# Mutating a minibinder against ferrous iron transport protein A

The target is ferrous iron transport protein A from Chlorobiaceae.

Target sequence: MRLSELQVGDKAEVTALKVDAAVRRRIMDMGLIKGTRFKVLRVAPLGDPMEIFFKGLYLTMRKSEADGIMVERKGGVGDGRRLHAGGPRRHAFGRRQ

Starting binder sequence: PKRLRLTIDVRGDRVDLIIRDNEGGEVTVLRDKLTASQLLRNERARREFAYKAALLLSEPGAEVTIEIARDSPVARKIARDTREALRRRQ

Folding the sequences together gives this model.
């Protein structure tokens, strides 16, 4: 999924950078690379810009840049309704034991 | 040619580094977890912050301008550190 699709409070991990080479280099040099985890702090009312936090840095980016950053959501608002642990077998509600 | 402008904006204890990749366009805002007072006192942390700004400004063929929106000791030190970091990447 794209970074631009995340909402405030989401935690995610970068999976790929699909921006042009110059933008990709700058983003990678900042340390926002495949495997980097971050949190979405703010999203402006029109979805642009977005603010993320990673490695002690607050970085605001345009939606167009966020559209080119592929991510995997690792956590979000609340504890999430579904745990994806590689076993898509049936998991009933109330699995808290 | 691409033109990049860094505006160093210090308001109270908050430091925003605003980078635009063309005139009139806002591209990126960078802020450290440390306050302006902490960045003023901690040279190493301030240089690390300035280095990250320099990374965002280091685009081949780009013309770079660094400005201070509100003059202050920490803003001047960040501007100096950022210019130094940019020179080292030449």
């Amino acid at each position: 999924m794209r970074l631009s699709e995340l909402q405030v409070g989401d935690k995610a991990e970068v999976t790929a950078l699909k921006v042009d080479a110059a933008v990709r280099r700058r983003i990678m040099d900042m340390g926002l690379i495949k495997g980097t985890r971050f949190k979405v702090l703010r999203v402006a009312p029109l979805g642009d810009p977005m603010e993320i936090f990673f490695k002690g840095l607050y970085l605001t980016m345009r939606k167009s840049e966020a559209d080119g950053i592929m991510v995997e959501r690792k956590g979000g608002v609340g504890d999430g309704r579904r745990l994806h642990a590689g076993g898509p077998r049936r998991h009933a509600f109330g699995r808290r034991q | 040619p691409k033109r990049l402008r860094l505006t160093i904006d210090v308001r109270g204890d908050r430091v925003d580094l605003i980078i635009r990749d063309n005139e009139g366009g806002e591209v990126t805002v960078l802020r450290d977890k440390l306050t302006a007072s902490q960045l003023l006192r901690n040279e190493r942390a301030r240089r690390e912050f300035a280095y990250k700004a320099a990374l965002l400004l280091s685009e081949p063929g780009a013309e770079v301008t660094i400005e201070i929106a509100r003059d202050s000791p920490v803003a001047r030190k960040i501007a100096r550190d950022t210019r130094e970091a940019l020179r080292r990447r030449q």

Every structure and binding outcome here comes from prediction, and nothing has been measured.

## 1. L56I

The first mutant carries L56I, in the binder's second helix, and predicted affinity decreases. In the starting design, L56 rests against target M30, whereas the mutant has no reliably placed complex. Isoleucine is just as hydrophobic but branches closer to the backbone, so side-chain shape may matter here. The starting design remains the current lead.

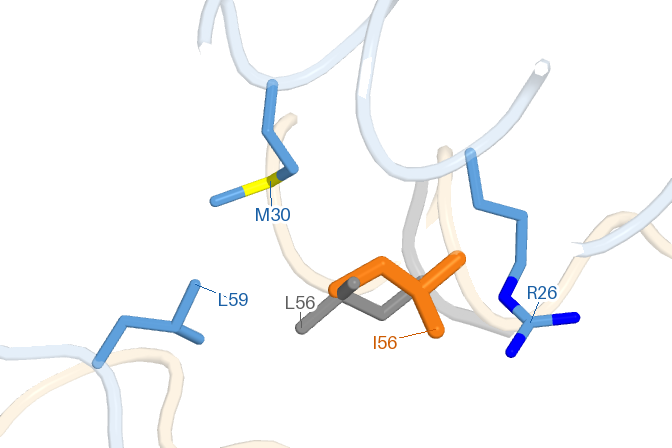
L56I near target R26, M30 and L59, overlaid on the earlier pose, with the old side chain gray, the new one orange and target residues blue. Dashes in these pictures mark polar contacts in a single prediction; the text counts only contacts that most of the models share.

## 2. K52N and T65V

Combining K52N in helix 2 with T65V in strand 4 also lowers predicted affinity. Binder K52 lies against target M30 and L57, while binder T65 has no consistent partner. The mutant's docking is uncertain. Asparagine may be a poor substitute for lysine's long hydrocarbon stem, although either mutation could be responsible. Neither is kept.

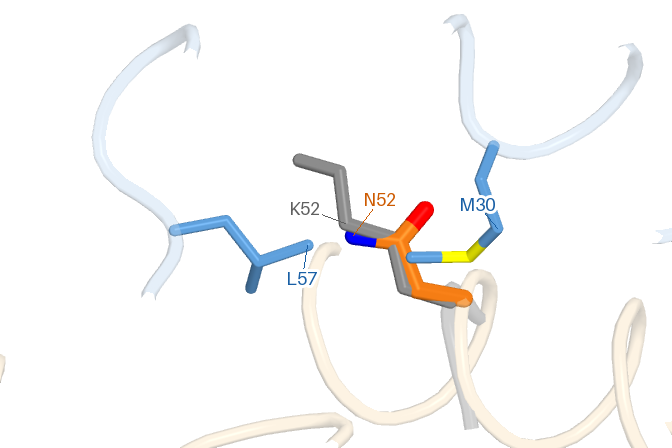
K52N overlaid on the earlier pose, beside target M30 and L57.

## 3. D32N

With D32N, in strand 3, predicted affinity increases. The aspartate only grazes target G56 and Y58, and the asparagine grazes these and L57. Elsewhere, binder V29 gains a backbone hydrogen bond to target T60, binder L56 meets target R26, and binder K2 no longer sits near that arginine's like charge. Removing the negative charge may help strand 3 settle along the target's strand. This mutant becomes the current lead.

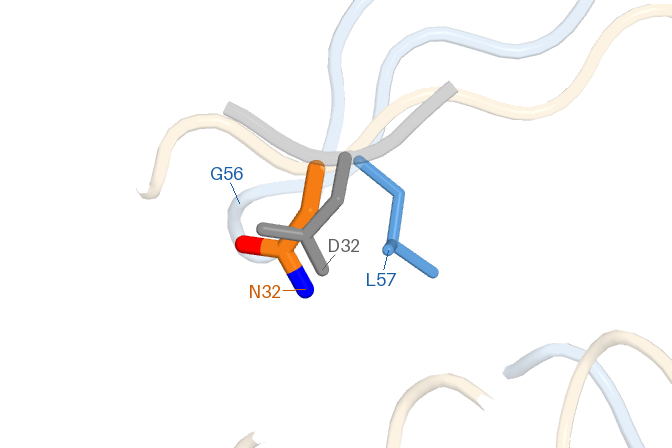
D32N beside target G56 and L57.

## 4. V27K and L56W

Predicted affinity falls sharply when V27K and L56W are made together. In the current lead, loop residue V27 brushes target T60 and R62, and binder L56 sits against target R26 and M30. The mutant cannot be placed with confidence. Lysine might be repelled by R62, and tryptophan might crowd the helix contact, but the two effects cannot be separated. Both mutations are dropped.

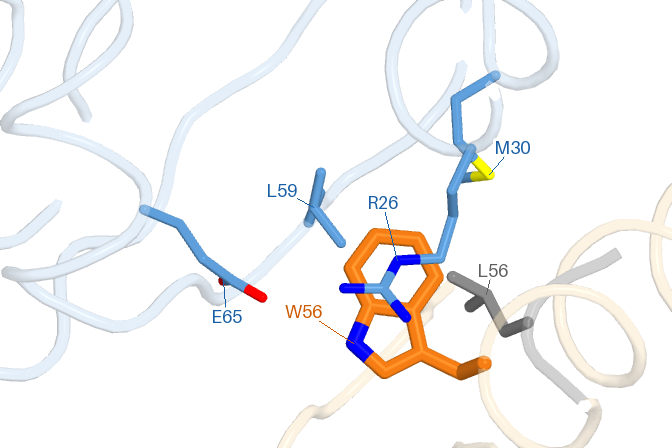
L56W among target R26, M30, L59 and E65.

## 5. T28E and K52F

The pair T28E and K52F produces a large decrease in predicted affinity. Binder T28, in strand 3, makes only glancing contact with target L59 and T60. Binder K52 does more, lying against target M30 and L57 while hydrogen bonding to the backbone of D29 and M30. Phenylalanine's side chain cannot donate such bonds, which is a plausible cost, though the second mutation and the lack of a dependable pose leave the cause open. The current lead stands.

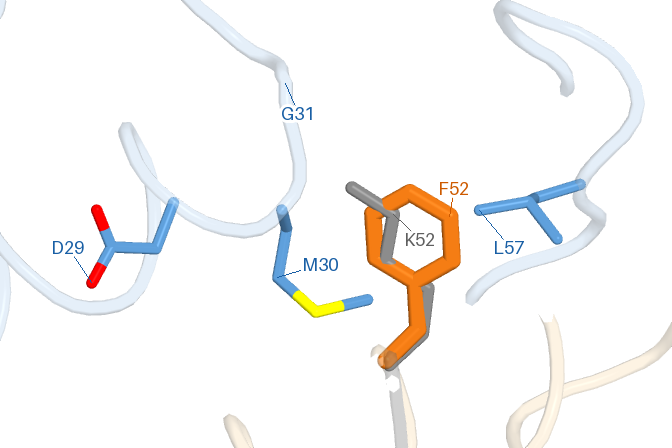
K52F overlaid on the earlier pose, with target D29, M30, G31 and L57.

## 6. E26P and L55V

The pair E26P and L55V produces a large increase in predicted affinity. In the loop before strand 3, binder E26 only skims target R62, whereas proline lies against it. In helix 2, valine keeps the leucine's contacts with target D29 and M30 and adds R26. Binder L30 also reaches target L59, while binder L56 loses its contact with R26.

Proline may stiffen the loop, and the smaller valine may let the helix seat differently. Neither can take the credit alone, and both pass into the new current lead.

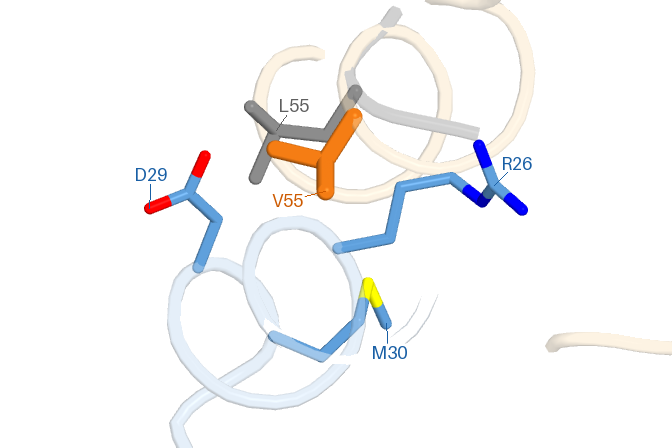
L55V with target R26, D29 and M30.

## 7. L30F

L30F, in strand 3, sends predicted affinity steeply down. The leucine nestles against target L57 and L59. Phenylalanine keeps both and adds target M30, and binder N32 gains contact with target L57, but binder K52 loses it. The larger ring probably disturbs the packing of its neighbours, so touching more residues need not mean fitting better. L30 is retained.

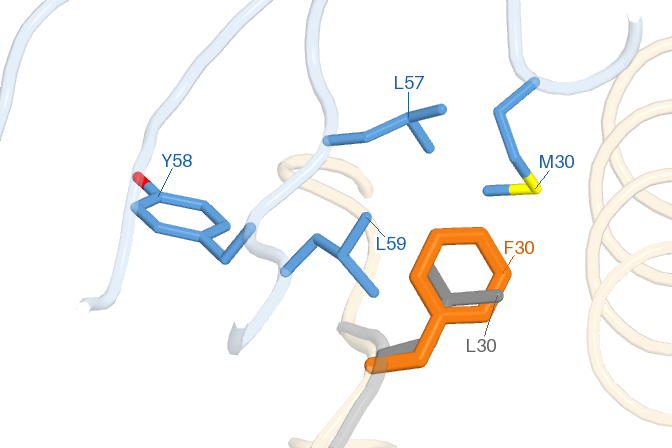
L30F among target M30, L57, Y58 and L59.

## 8. P26A

After P26A, predicted affinity is about the same. Binder P26 rests on target R62, which alanine hardly reaches, so that contact seems dispensable. This suggests that the gain in mutant 6 owes more to L55V, or to removing the glutamate, than to anything special about proline. The current lead keeps P26.

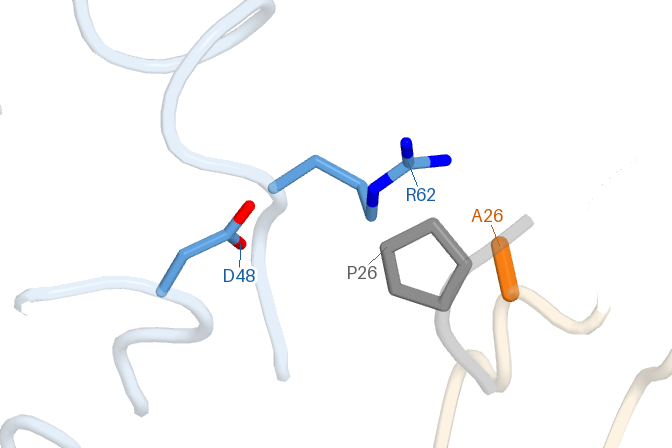
P26A near target D48 and R62.

## 9. K52N and L56W

Making K52N and L56W together in helix 2 greatly reduces predicted affinity. Asparagine still touches target M30 and L57 but lacks lysine's hydrogen bonds to the backbone of D29 and M30. Tryptophan extends the leucine's contact with target M30 to R26 and L59. Binder R31 gains a salt bridge with target E51, while binder V29 loses a backbone hydrogen bond to target T60. The added contacts apparently fail to offset the lost bonds or the extra bulk, and neither mutation is carried forward.

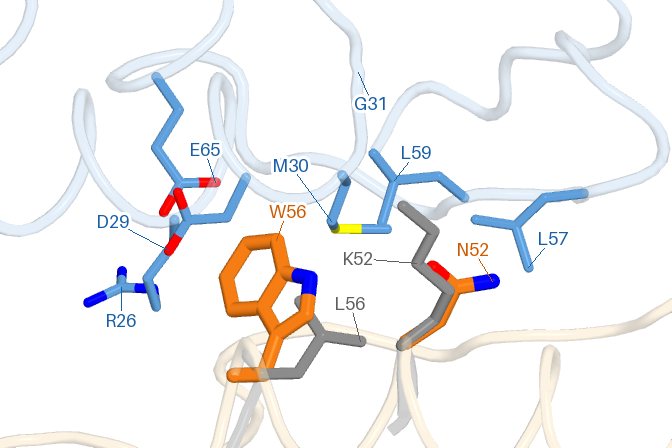
L56W and K52N with target R26, D29, M30, G31, L57, L59 and E65.

## 10. D21W and L56Y

For the mutant with D21W and L56Y, predicted affinity decreases markedly. Binder D21, in strand 2, has no stable partner in the current lead, and tryptophan there reaches target R26. Tyrosine touches target R26 and L59 as well as M30, and binder E59 gains a salt bridge with R26. These gains do not explain the outcome. An aromatic residue at binder position 56 again accompanies a large loss, though never in isolation. The pair is discarded.

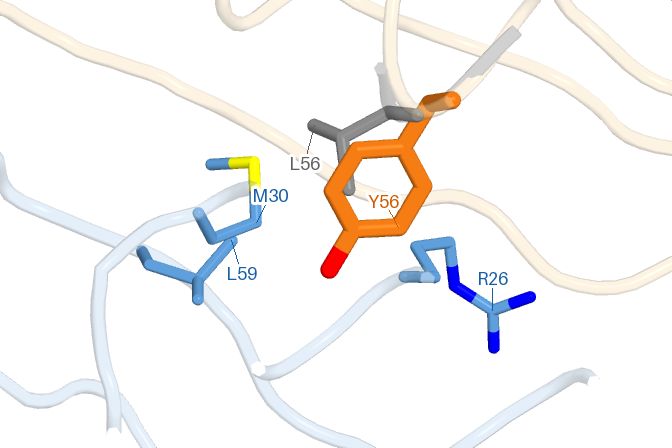
L56Y beside target R26, M30 and L59.

## 11. T28K and R89Q

T28K with R89Q brings a steep drop in predicted affinity. Where binder T28 lightly touches target L59 and T60, lysine forms a salt bridge with target E65. In helix 3, binder R89 pairs with target D29 despite the nearby positive charge of target R25, and glutamine makes no lasting contact. The bridge to D29 may be worth more than the new one, or strand 3 may prefer threonine, a good strand former. The current lead is unchanged.

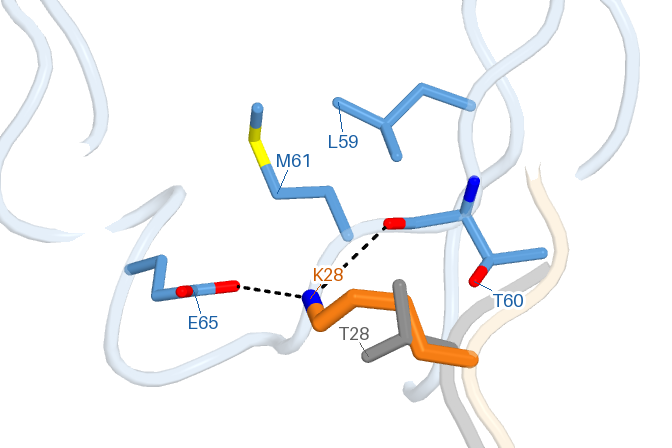
T28K with target L59, T60, M61 and E65.

## 12. E59R

The charge reversal E59R, in the loop after helix 2, raises predicted affinity. Binder E59 forms a salt bridge with target R26 in the starting design but scarcely touches it in the current lead. The new arginine lies against R26, even though both are positive. Arginines can stack their flat guanidinium groups, and such packing may outweigh the repulsion. This mutant takes over as the current lead.

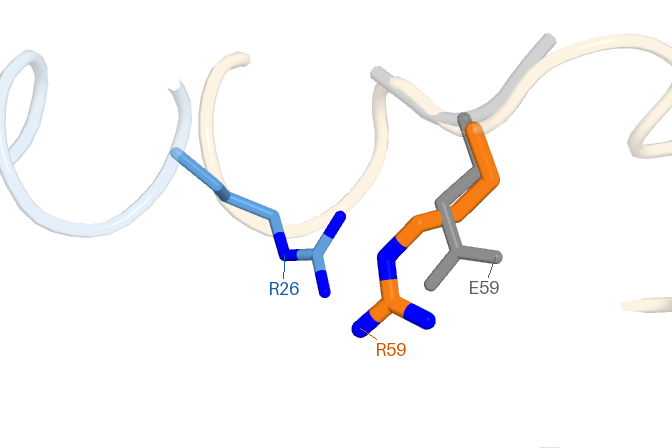
E59R beside target R26.

## 13. R31E and V55A

Predicted affinity decreases greatly with R31E and V55A. Binder R31, in strand 3, shares a backbone hydrogen bond with target Y58 and leans on that residue, while binder V55 contacts target R26, D29 and M30. No trustworthy pose emerges for the mutant. Glutamate could be repelled by target E51, which pairs with R31 in some designs, and alanine could leave a gap beneath the helix. Both mutations are set aside.

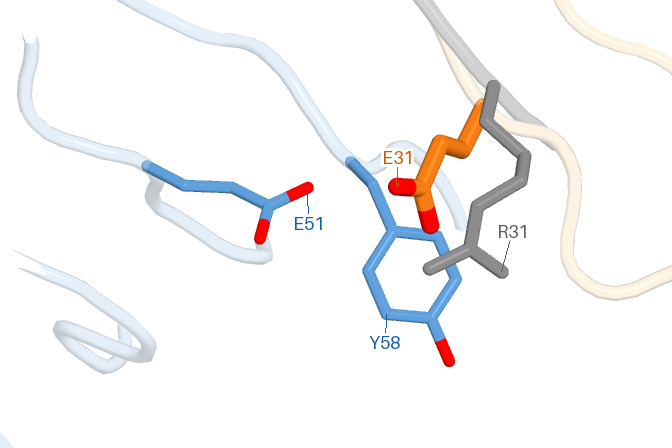
R31E overlaid on the earlier pose, near target E51 and Y58.

## 14. G24S and S58K

Two loop mutations, G24S and S58K, together decrease predicted affinity. Serine loses the faint contact of binder G24 with target R62, and binder position 58 only brushes target R26 before and after. Farther away, the salt bridge between binder R89 and target D29 disappears. As in mutant 11, losing it coincides with a decline, which hints at its value without proving it. Neither mutation is adopted.

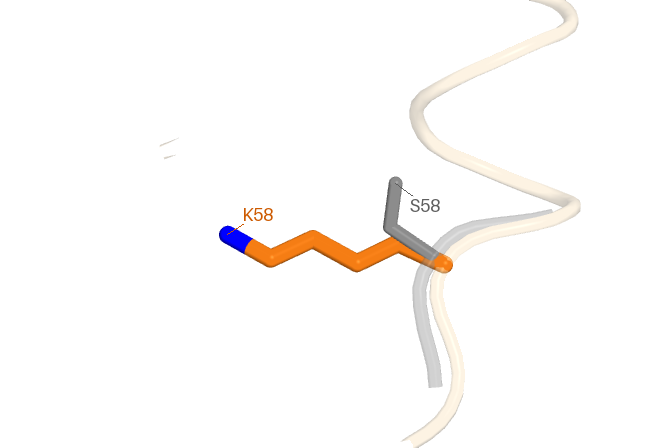
S58K, with no target residue close enough to be drawn.

## 15. S58E

S58E on its own lowers predicted affinity. Serine is at the edge of contact with target R26, and glutamate is similarly marginal to R25 and R26, forming no salt bridge with either. The contacts offer no clear explanation. Since mutants with either charge at binder position 58 fare worse, the loop may simply prefer a small residue. S58 stays.

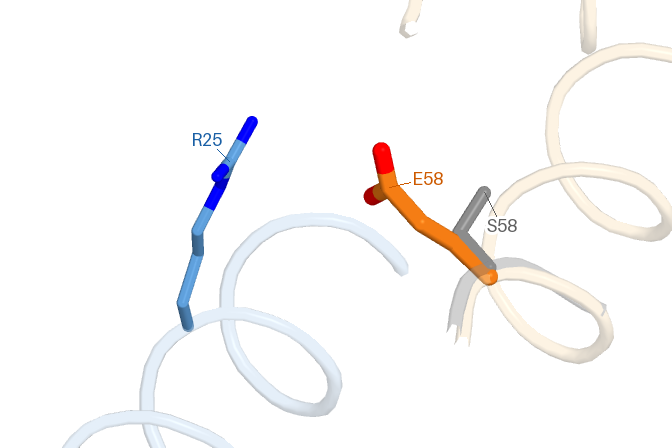
S58E near target R25, with the earlier binder overlaid on the new pose.

## 16. V29L and N32G

When strand 3 receives V29L and N32G, predicted affinity drops substantially. Leucine preserves the backbone hydrogen bonds to target T60 but loses valine's packing against it. Glycine, like asparagine, just grazes target G56, L57 and Y58. Binder F49 also loses contact with target L57, while binder L56 gains target L59. Valine favors strands and glycine adds flexibility, so either mutation might loosen this edge. The current lead holds.

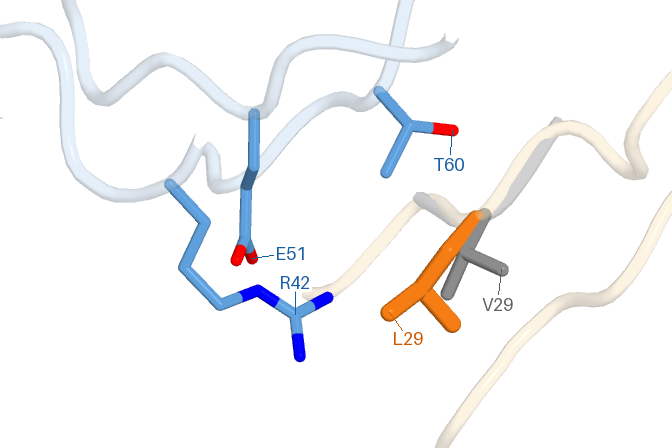
V29L with target R42, E51 and T60.

## 17. D21N

D21N leaves predicted affinity essentially unchanged. In the current lead, binder D21 forms a salt bridge with target R62, whereas asparagine has no persistent contact. The bridge therefore seems to contribute little, as is common when water competes for charged groups. The mutation is not kept.

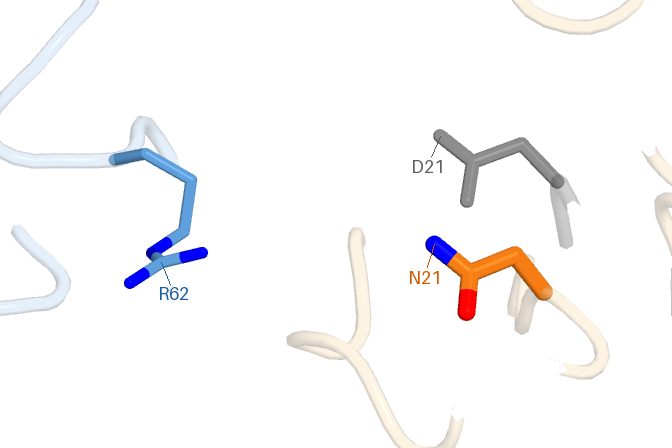
D21N near target R62.

## The final design and what the target wants

The best design overall is mutant 12, which carries E26P, D32N, L55V and E59R. Its predicted affinity is far higher than that of the starting design, and its interface is modelled with confidence.

Final binder sequence: PKRLRLTIDVRGDRVDLIIRDNEGGPVTVLRNKLTASQLLRNERARREFAYKAAVLLSRPGAEVTIEIARDSPVARKIARDTREALRRRQ

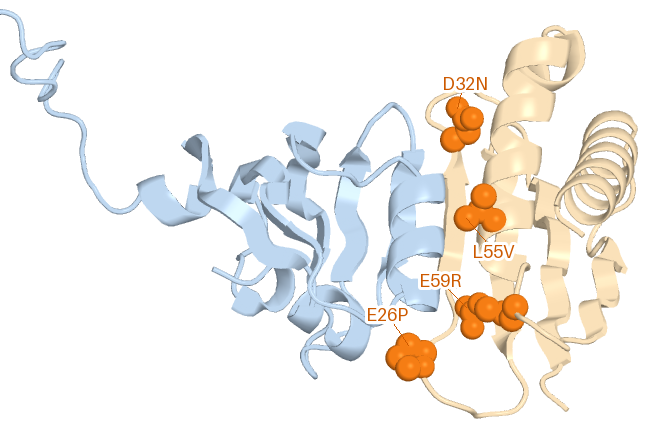
The final complex, with the target pale blue, the binder pale orange and side chains that differ from the start as orange spheres.

The predictions favor a binder that pairs a strand with the target's own. Binder V29, R31 and K33 make backbone hydrogen bonds with target T60, Y58 and G56, respectively. The preferred stretch has valine at 29, leucine at 30 against target L57 and L59, arginine at 31 against Y58, and neutral asparagine rather than aspartate at 32.

They also favor closely fitted packing from helix 2 around target M30 and L57. Binder F49 covers L57, K52 offers both a hydrocarbon stem and hydrogen bonds to the target backbone, and V55 and L56 supply aliphatic side chains of moderate size. At the margins, binder R59 lies against target R26, and binder R89 makes a possibly useful salt bridge with target D29. Binder positions 21 and 26 are more forgiving, accepting asparagine and alanine, respectively.

The clearest things to avoid, by these predictions, are phenylalanine at binder position 30, isoleucine at 56 and glutamate at 58, each tested alone. Paired mutations also argue, less directly, against aromatics at 56, replacing K52 and disturbing strand 3. Preserving the strand pairing and the fit around target M30 appears to matter more than adding bulk or extra contacts.